# Designing a nanobody against an XRE family regulator

The target is an XRE family transcriptional regulator from Chitinophagaceae, possibly one domain of it: MNKEKRQKLIKQMIDKGDITLFKEIFDFYDITPVILHLKTNHATLTSHINNPSRLRMGKIISIADYFGVDDFKMITIVYNQIQAERKSKRRK

The starting nanobody, numbered sequentially along its chain: EVKLVESGGGLVQPGGSLRLSCAASGSISSLFAVGWYRQTPGKQRDLVADIYKKGRTIYGDSVKGRFTISRDNTKNTVYLQMNSLKPEDTAVYYCYGLDEDLDPYWGQGTQVTVSS

The predicted pose of the binder on its target:
């Protein structure tokens, strides 16, 4: 696996608008290298992927650095997912 | 090494449908992505549709809602269902795959012509 090529692909997809929700990153990228980068565990990161409102700003920025994505863009895709989850809860 | 062979191209009237197939000599479940690009003479290849290993699909803007990509891992085959065809869809359609290192593999192409 070429980690650098995979990270660049994720950056390109975010910049191009192919990825607009935080969880969508993990449709294309393995969770394990991100776990190692954040010095966390599988259960914690999986929980944040499913409910990103619990992500602290520092972790969002660390993930942005990992993929080489602008901090504001990463914050935006996290926010987009939080908003999508709020809309889903209202309809229920 | 993965070999990709397209089939299903041909001549069709506007508004018609075609289904393209791409048979792989190796396991498509081991590929990072498989999909379709198309090319008209004198232009670069354009993305039509990709399907990724985890099942996510991406479509080119001009084909969204009209084309559907799918795969059958047991048959090592990728399909492109093309509906509501337009003359602008006329092109050579290439099956395309990426391995885990994102190195590309291309088929030979199949001609699709949409004309009245």
């Amino acid at each position: 696996m070429n980690k650098e090529k995979r990270q660049k692909l994720i950056k390109q997809m975010i910049d191009k608008g192919d990825i607009t929700l935080f969880k969508e990153i993990f449709d294309f990228y393995d969770i394990t290298p991100v776990i190692l980068h954040l010095k966390t565990n599988h259960a914690t990161l999986t929980s944040h992927i499913n409910n990103p409102s619990r992500l602290r700003m520092g972790k969002i920025i660390s993930i942005a650095d990992y993929f080489g994505v602008d901090d504001f863009k990463m914050i935006t895709i996290v926010y987009n997912q939080i908003q999508a989850e709020r809309k889903s809860k209202r309809r229920k | 090494e993965v070999k990709l062979v397209e089939s299903g191209g041909g001549l069709v009237q506007p508004g018609g449908s075609l289904r393209l197939s791409c048979a792989a000599s190796g396991s498509i479940s081991s590929l990072f992505a498989v999909g379709w690009y198309r090319q008209t003479p004198g232009k670069q290849r354009d993305l039509v549709a990709d399907i990724y290993k985890k099942g996510r699909t991406i479509y080119g803007d001009s084909v969204k809602g009209r084309f559907t990509i799918s795969r059958d891992n047991t048959k090592n085959t990728v399909y492109l269902q093309m509906n509501s065809l337009k003359p602008e869809d006329t092109a050579v359609y290439y099956c395309y795959g990426l391995d885990e290192d994102l190195d590309p593999y291309w088929g030979q192409g199949t001609q699709v012509t949409v004309s009245s």

All structures and binding effects here are computed predictions, not experimental findings.

## 1. Which way does affinity move with K54->F, R56->G and E100->D?

Sharply upward, the prediction says, and this variant becomes the current lead.

In the binder's CDR2, K54 bonded to the target's F26 backbone and D30, while R56 formed salt bridges with target E24 and D27. Now F54 lies against target D27, F28, Y29 and D30, and G56 makes a backbone-to-backbone hydrogen bond with D27. In CDR3, position 100 trades its salt bridge with target R6 for a backbone hydrogen bond, and binder D103 loses its bridge to target K5.

Close packing may be worth more here than exposed charge pairs, though no single mutation can take the credit.

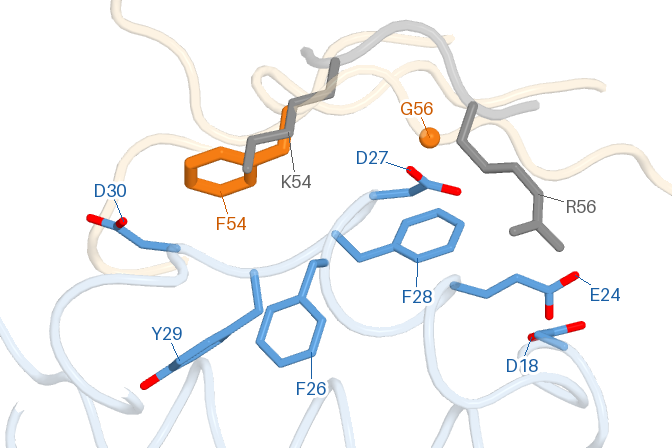
K54->F and R56->G near target D27, F28 and D30, with old side chains in gray, new ones in orange and target residues in blue. These views use one predicted model apiece and draw its polar contacts as dashes; the discussion ignores those that don't recur across predictions.

## 2. Which binds more tightly, the L102->Y variant or the current lead?

The current lead, by a wide predicted margin. The binder's L102, in CDR3, rests against K5, R6 and L9 on a target helix. With tyrosine there, no reliable binding arrangement emerges. Leucine suits the greasy surface of L9 and the two basic residues' carbon chains, where a rigid, polar-tipped ring may be too large.

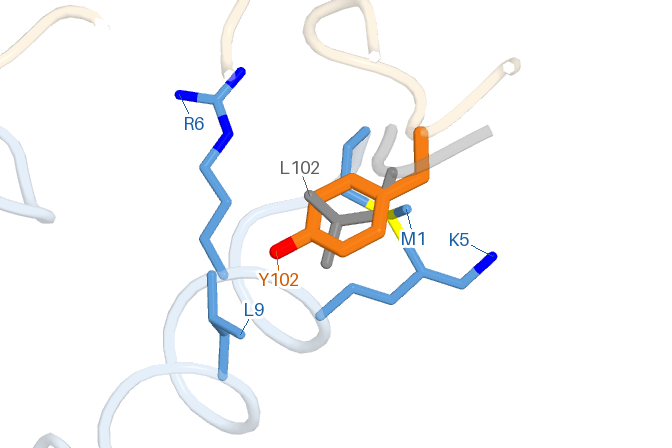
L102->Y beside target K5, R6 and L9.

## 3. Do F32->I, F54->R and D100->S make the binder grip more tightly?

No, predicted binding is far weaker, and the binder's position becomes uncertain. The variant removes the CDR1 ring that touched target R6 and L9, replaces the ring along target D27 to D30, and alters the residue hydrogen-bonded to R6. Losing both aromatics is a plausible cause, but the effects cannot be separated.

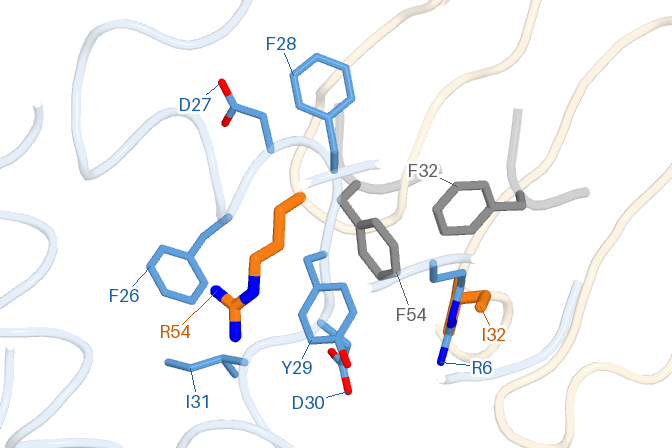
F54->R and F32->I with target R6 and F26 through I31.

## 4. Are F54->R, G56->R and D100->E likely to improve, impair or maintain binding?

They likely impair it severely, leaving no convincing model of the complex. This is the starting binder again, except for arginine in place of lysine at 54. Positive charges look like natural partners for the target's E24, D27 and D30, yet they apparently cannot replace the F54 packing and close G56 contact.

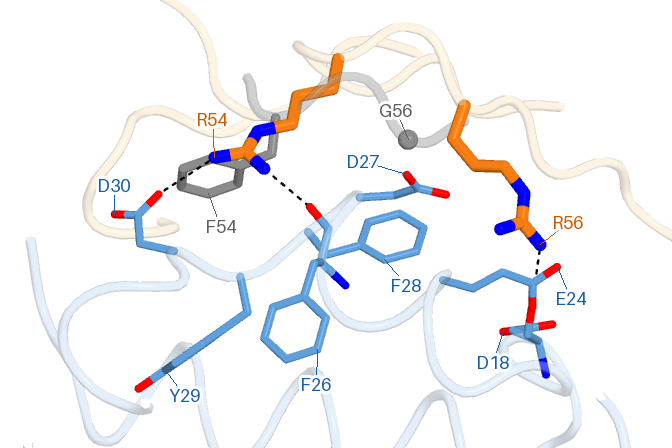
F54->R and G56->R near target E24, D27 and D30.

## 5. Do Y52->F, G56->A and L102->F favor binding or disfavor it?

They strongly disfavor it in the prediction, and no clear docking geometry remains. The binder's Y52, which sits against target M13 and F28, loses its hydroxyl. Position 56 gains a methyl where the backbones meet at target D27, and 102 again receives a ring. That last change echoes variant 2, but any of the three could be responsible.

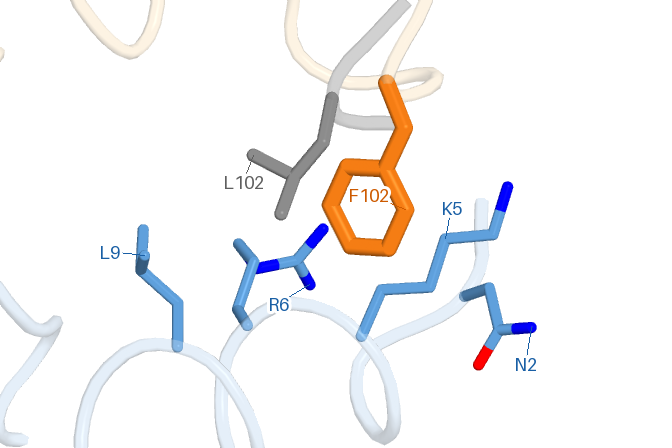
L102->F near target K5, R6 and L9, with the variant overlaid on the earlier design's pose.

## 6. Where does affinity go with Y52->T, G55->D and D103->S?

Steeply down, according to the model, which cannot place the binder with any certainty. Binder G55 and D103 only grazed target D27 and K5, whereas Y52 packed against M13 and F28. Threonine probably cannot fill that space, and an aspartate at 55 may also repel target D27.

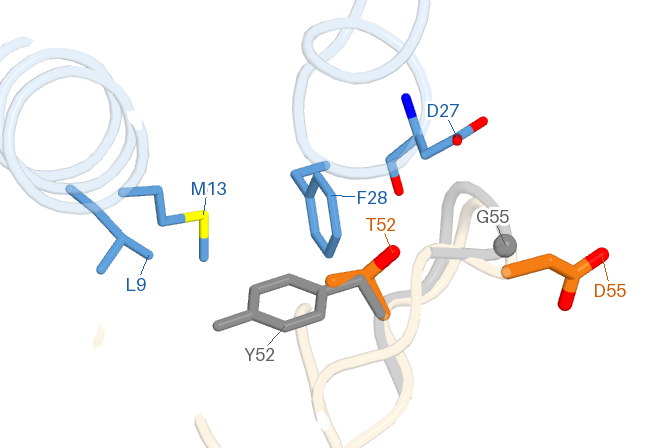
Y52->T and G55->D near target M13, D27 and F28, with the variant superimposed on the earlier design's pose.

## 7. Between the F32->Y variant and the current lead, which holds the target better?

The variant is predicted to, and it takes over as the current lead.

The binder's F32 packed against target R6 and L9. Tyrosine keeps the R6 contact and adds a hydrogen bond to the backbone of target F28, while binder Y52 picks up L9. The added hydroxyl seems to let one residue link two separate stretches of the target.

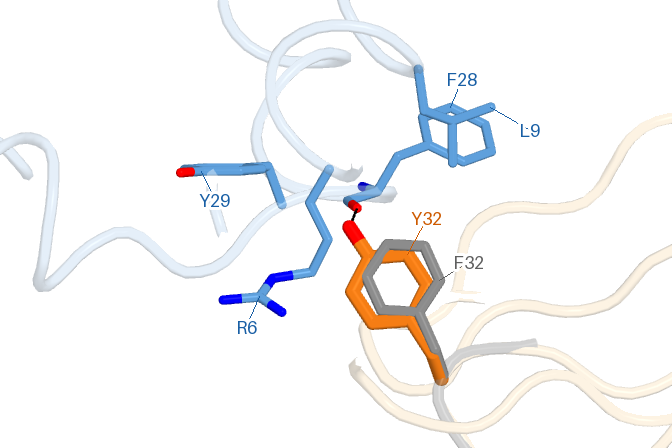
F32->Y among target R6, L9, F28 and Y29.

## 8. Is binding tighter with S30->D, T57->I and I58->L?

Yes, predicted binding is tighter, and all three mutations carry into the current lead.

The contacts do not explain why. Binder position 30 has no consistent contact before or after, and 57 only brushes target F28. L58 keeps isoleucine's packing on target D18 and F28 but drops M13. Binder Y52 also loses target L9, and binder D101 loses a hydrogen bond to the target's N2 backbone.

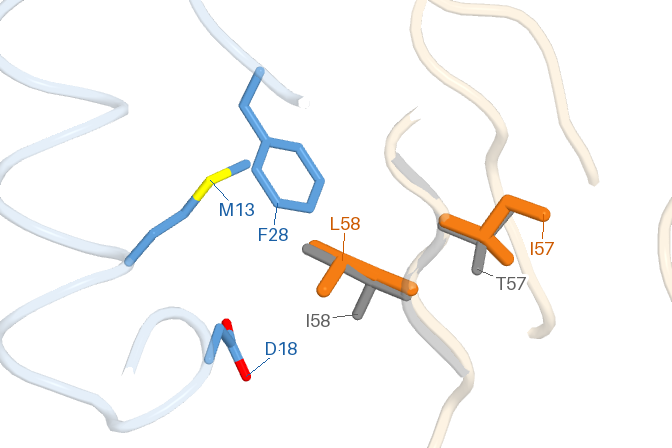
I58->L and T57->I near target M13, D18 and F28.

## 9. Should we expect Y52->P, L102->I and D103->E to help, hurt or change nothing?

Expect them to hurt badly, with no trustworthy bound structure. Proline removes the ring facing target M13 and F28 and constrains the CDR2 backbone. Isoleucine moves the side-chain branch beside target K5, R6 and L9. Glutamate lengthens binder D103, which in the current lead again pairs with K5. Proline is the most drastic change, though its share is unknown.

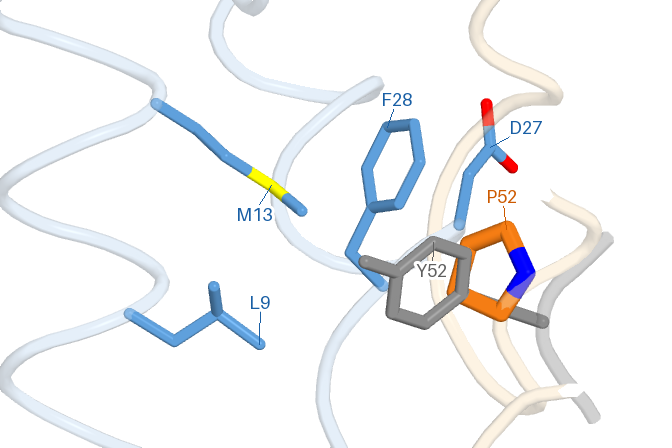
Y52->P near target L9, M13 and F28, with the variant placed on the earlier design's pose.

## 10. Does F54->Y work for binding or against it?

Neither, it seems: predicted binding is about the same, so F54 stays. Tyrosine covers the same target residues, D27 through D30, and its hydroxyl finds no new bond. The salt bridge between binder D103 and target K5 disappears without evident cost, suggesting it is dispensable.

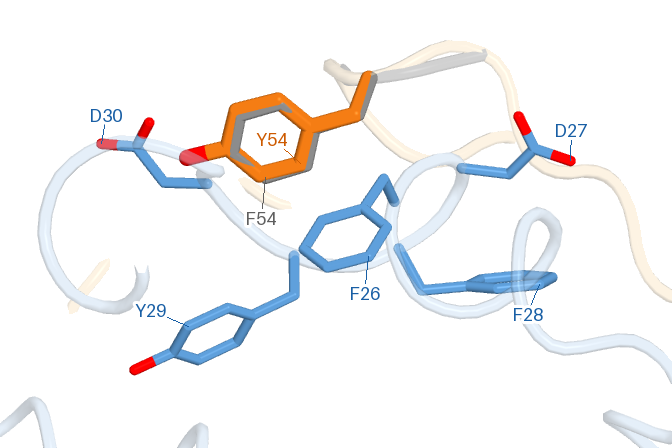
F54->Y alongside target F26 through D30.

## 11. In which direction do Y32->F, F54->L and I57->L push affinity?

Downward, in the prediction. Binder F32 regains target L9 but gives up the hydrogen bond to the F28 backbone. L54 no longer reaches target D30, and 57 still only skims F28. Binder L102 loses its packing on target R6, while D100 gains a salt bridge to it. Undoing the gain from variant 7 probably accounts for part of the decline.

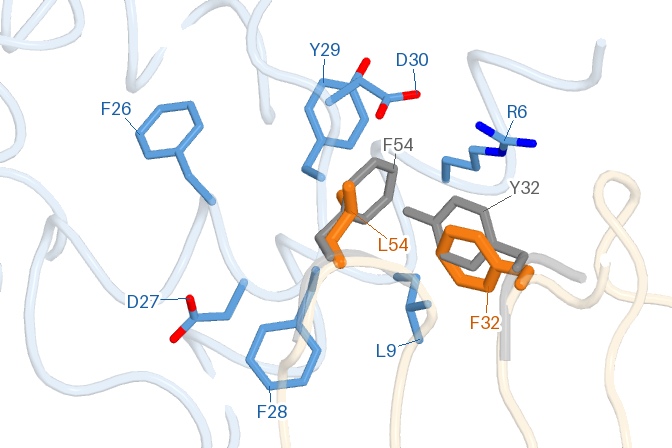
F54->L and Y32->F near target R6, L9, F28 and D30.

## 12. Which is the tighter binder, the Y32->E variant or the current lead?

The current lead is predicted to be far tighter. Glutamate does touch target R6 and forms a salt bridge with it, and binder Y52 regains target L9. But the hydrogen bond to the target's F28 backbone is gone, as is binder F54's packing on F28. A charge pair appears to be a poor substitute for tyrosine's ring and hydroxyl.

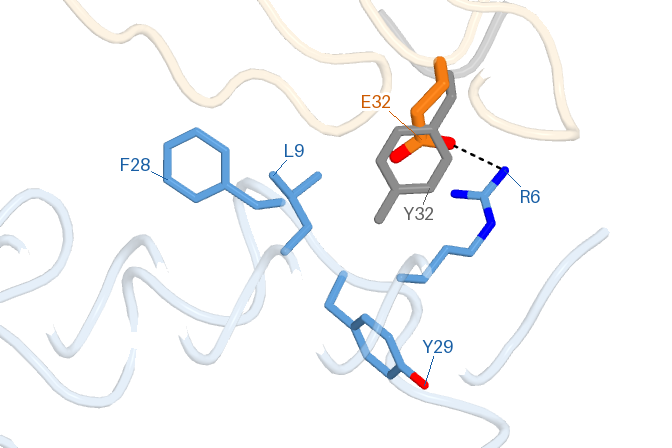
Y32->E beside target R6, L9, F28 and Y29.

## 13. Does Y32->W tighten binding?

No, modelled binding is weaker, though the drop is smaller than with glutamate. Tryptophan packs against target R6 and Y29, and binder Y52 again touches target L9, but the F28 hydrogen bond is lost. Phenylalanine, glutamate and tryptophan all lack that bond and all trail tyrosine, which suggests it matters more than extra bulk.

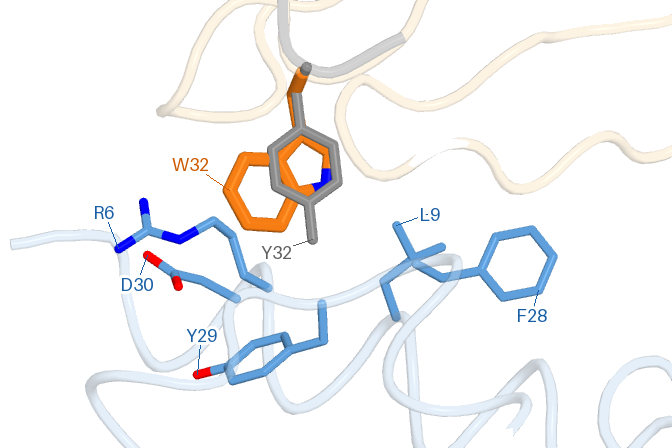
Y32->W near target R6, F28 and Y29.

## 14. Is Y52->S likely to strengthen, weaken or preserve binding?

It likely weakens it greatly. Instead of packing against target M13 and F28, binder position 52 now hydrogen-bonds to target D18, and the nanobody docks differently. This lone mutation suggests that the Y52 ring anchors the interface, and it fits the large losses in variants 6 and 9.

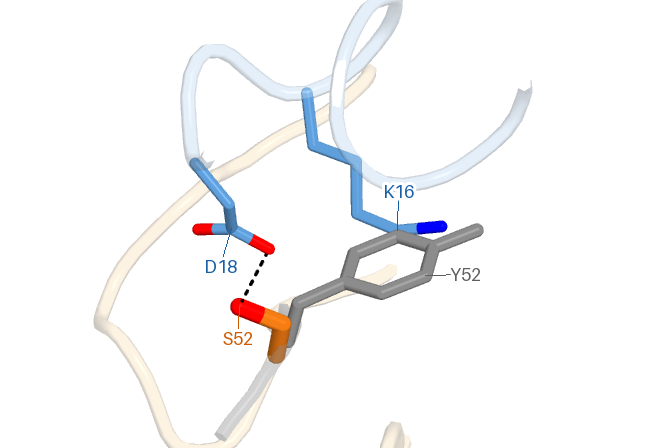
Y52->S near target K16 and D18, with the old binder overlaid on the new pose.

## 15. Do I57->V, D100->W and D101->Q help binding or hinder it?

They hinder it, by the model's estimate. Binder W100 keeps the backbone hydrogen bond to target R6 and adds packing on M1 and R6, while V57 stays at the fringe of target F28. However, binder Q101 loses aspartate's hydrogen bond and packing with target N2, and binder D103 loses its bridge to K5. Removing two acids beside this basic helix may outweigh the new packing.

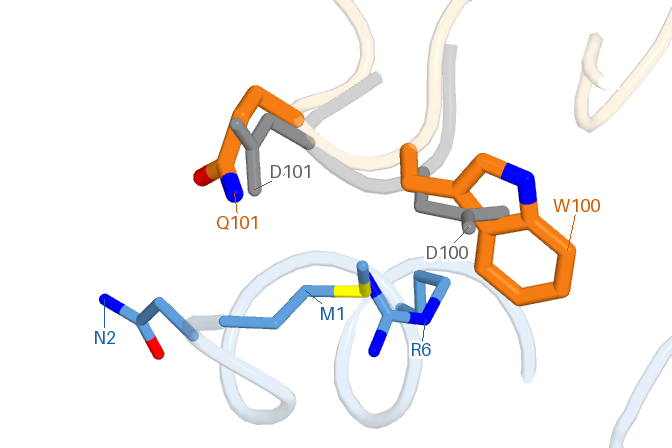
D101->Q and D100->W near target M1, N2 and R6.

## 16. What happens to affinity with F54->V?

It is predicted to fall steeply. Binder V54 touches the same target residues as phenylalanine, D27 through D30, so the contacts alone do not explain the drop. Since tyrosine holds its own here, a broad, flat ring may cover this surface in a way a short, branched side chain cannot.

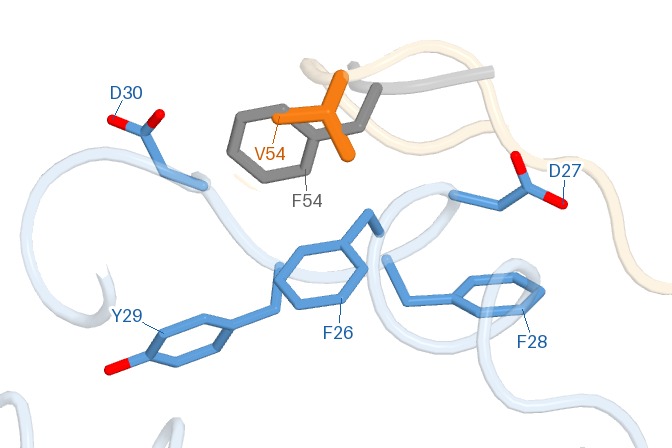
F54->V alongside target F26 through D30.

## 17. Which binds better, the current lead or a variant with Y32->F, G56->R and D100->E?

The current lead does, by a large computed margin, and the variant has no dependable placement on the target. The mutations restore the starting residues at three positions that hydrogen-bond to target F28, D27 and R6. Binder F54 is still present, so its ring appears insufficient without the right partners.

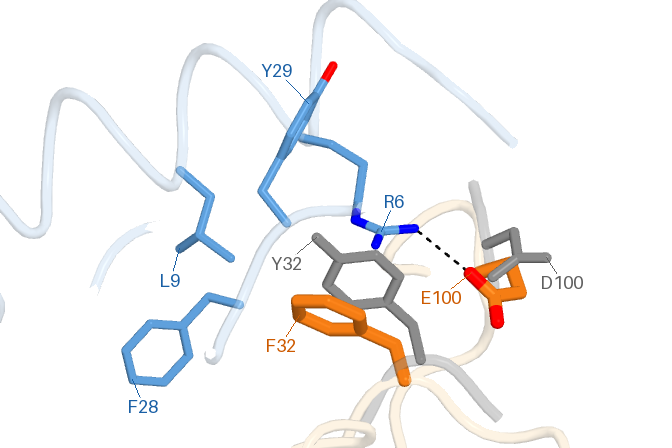
Y32->F and D100->E near target R6, L9, F28 and Y29.

## What the predictions favor

The best design overall is variant 8, which carries S30->D, F32->Y, K54->F, R56->G, T57->I, I58->L and E100->D. It is predicted to bind far better than the starting nanobody, with a confidently modelled interface.

Its sequence is: EVKLVESGGGLVQPGGSLRLSCAASGSISDLYAVGWYRQTPGKQRDLVADIYKFGGILYGDSVKGRFTISRDNTKNTVYLQMNSLKPEDTAVYYCYGLDDDLDPYWGQGTQVTVSS

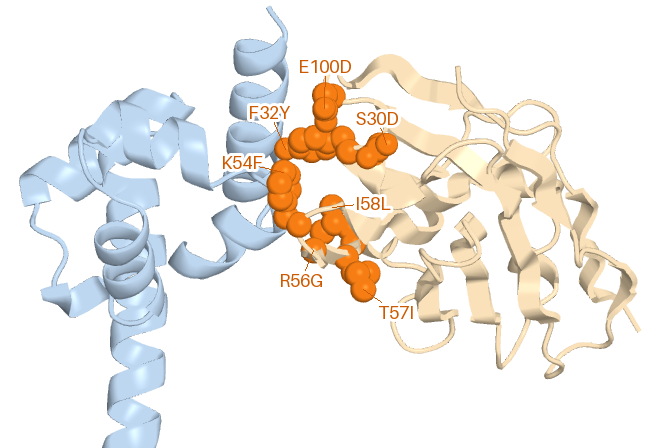
The final complex, with the target in pale blue, the binder in pale orange and side chains that differ from the start as orange spheres.

The predictions favor three binder aromatics around the target's F28. Position 32 wants tyrosine, which packs on target R6 and bonds to the F28 backbone. Position 52 is best left as tyrosine, against target M13 and F28. Position 54 takes phenylalanine or tyrosine along target D27 to D30. Nearby, the best design has glycine at 56, meeting the target's D27 backbone, and leucine at 58 against target D18 and F28, though neither was tested alone.

Against the target helix bearing N2, K5, R6 and L9, the predictions favor leucine at binder position 102. They also lean toward aspartates at 100 and 101, on the evidence of combined mutations only. The salt bridge from binder D103 seems optional.

Avoid small side chains at binder positions 52 and 54, and rings at 102. Be wary, too, of giving up packing or backbone hydrogen bonds for charge pairs: glutamate at 32 and every variant introducing arginine at 54 or 56 are predicted to bind far more weakly.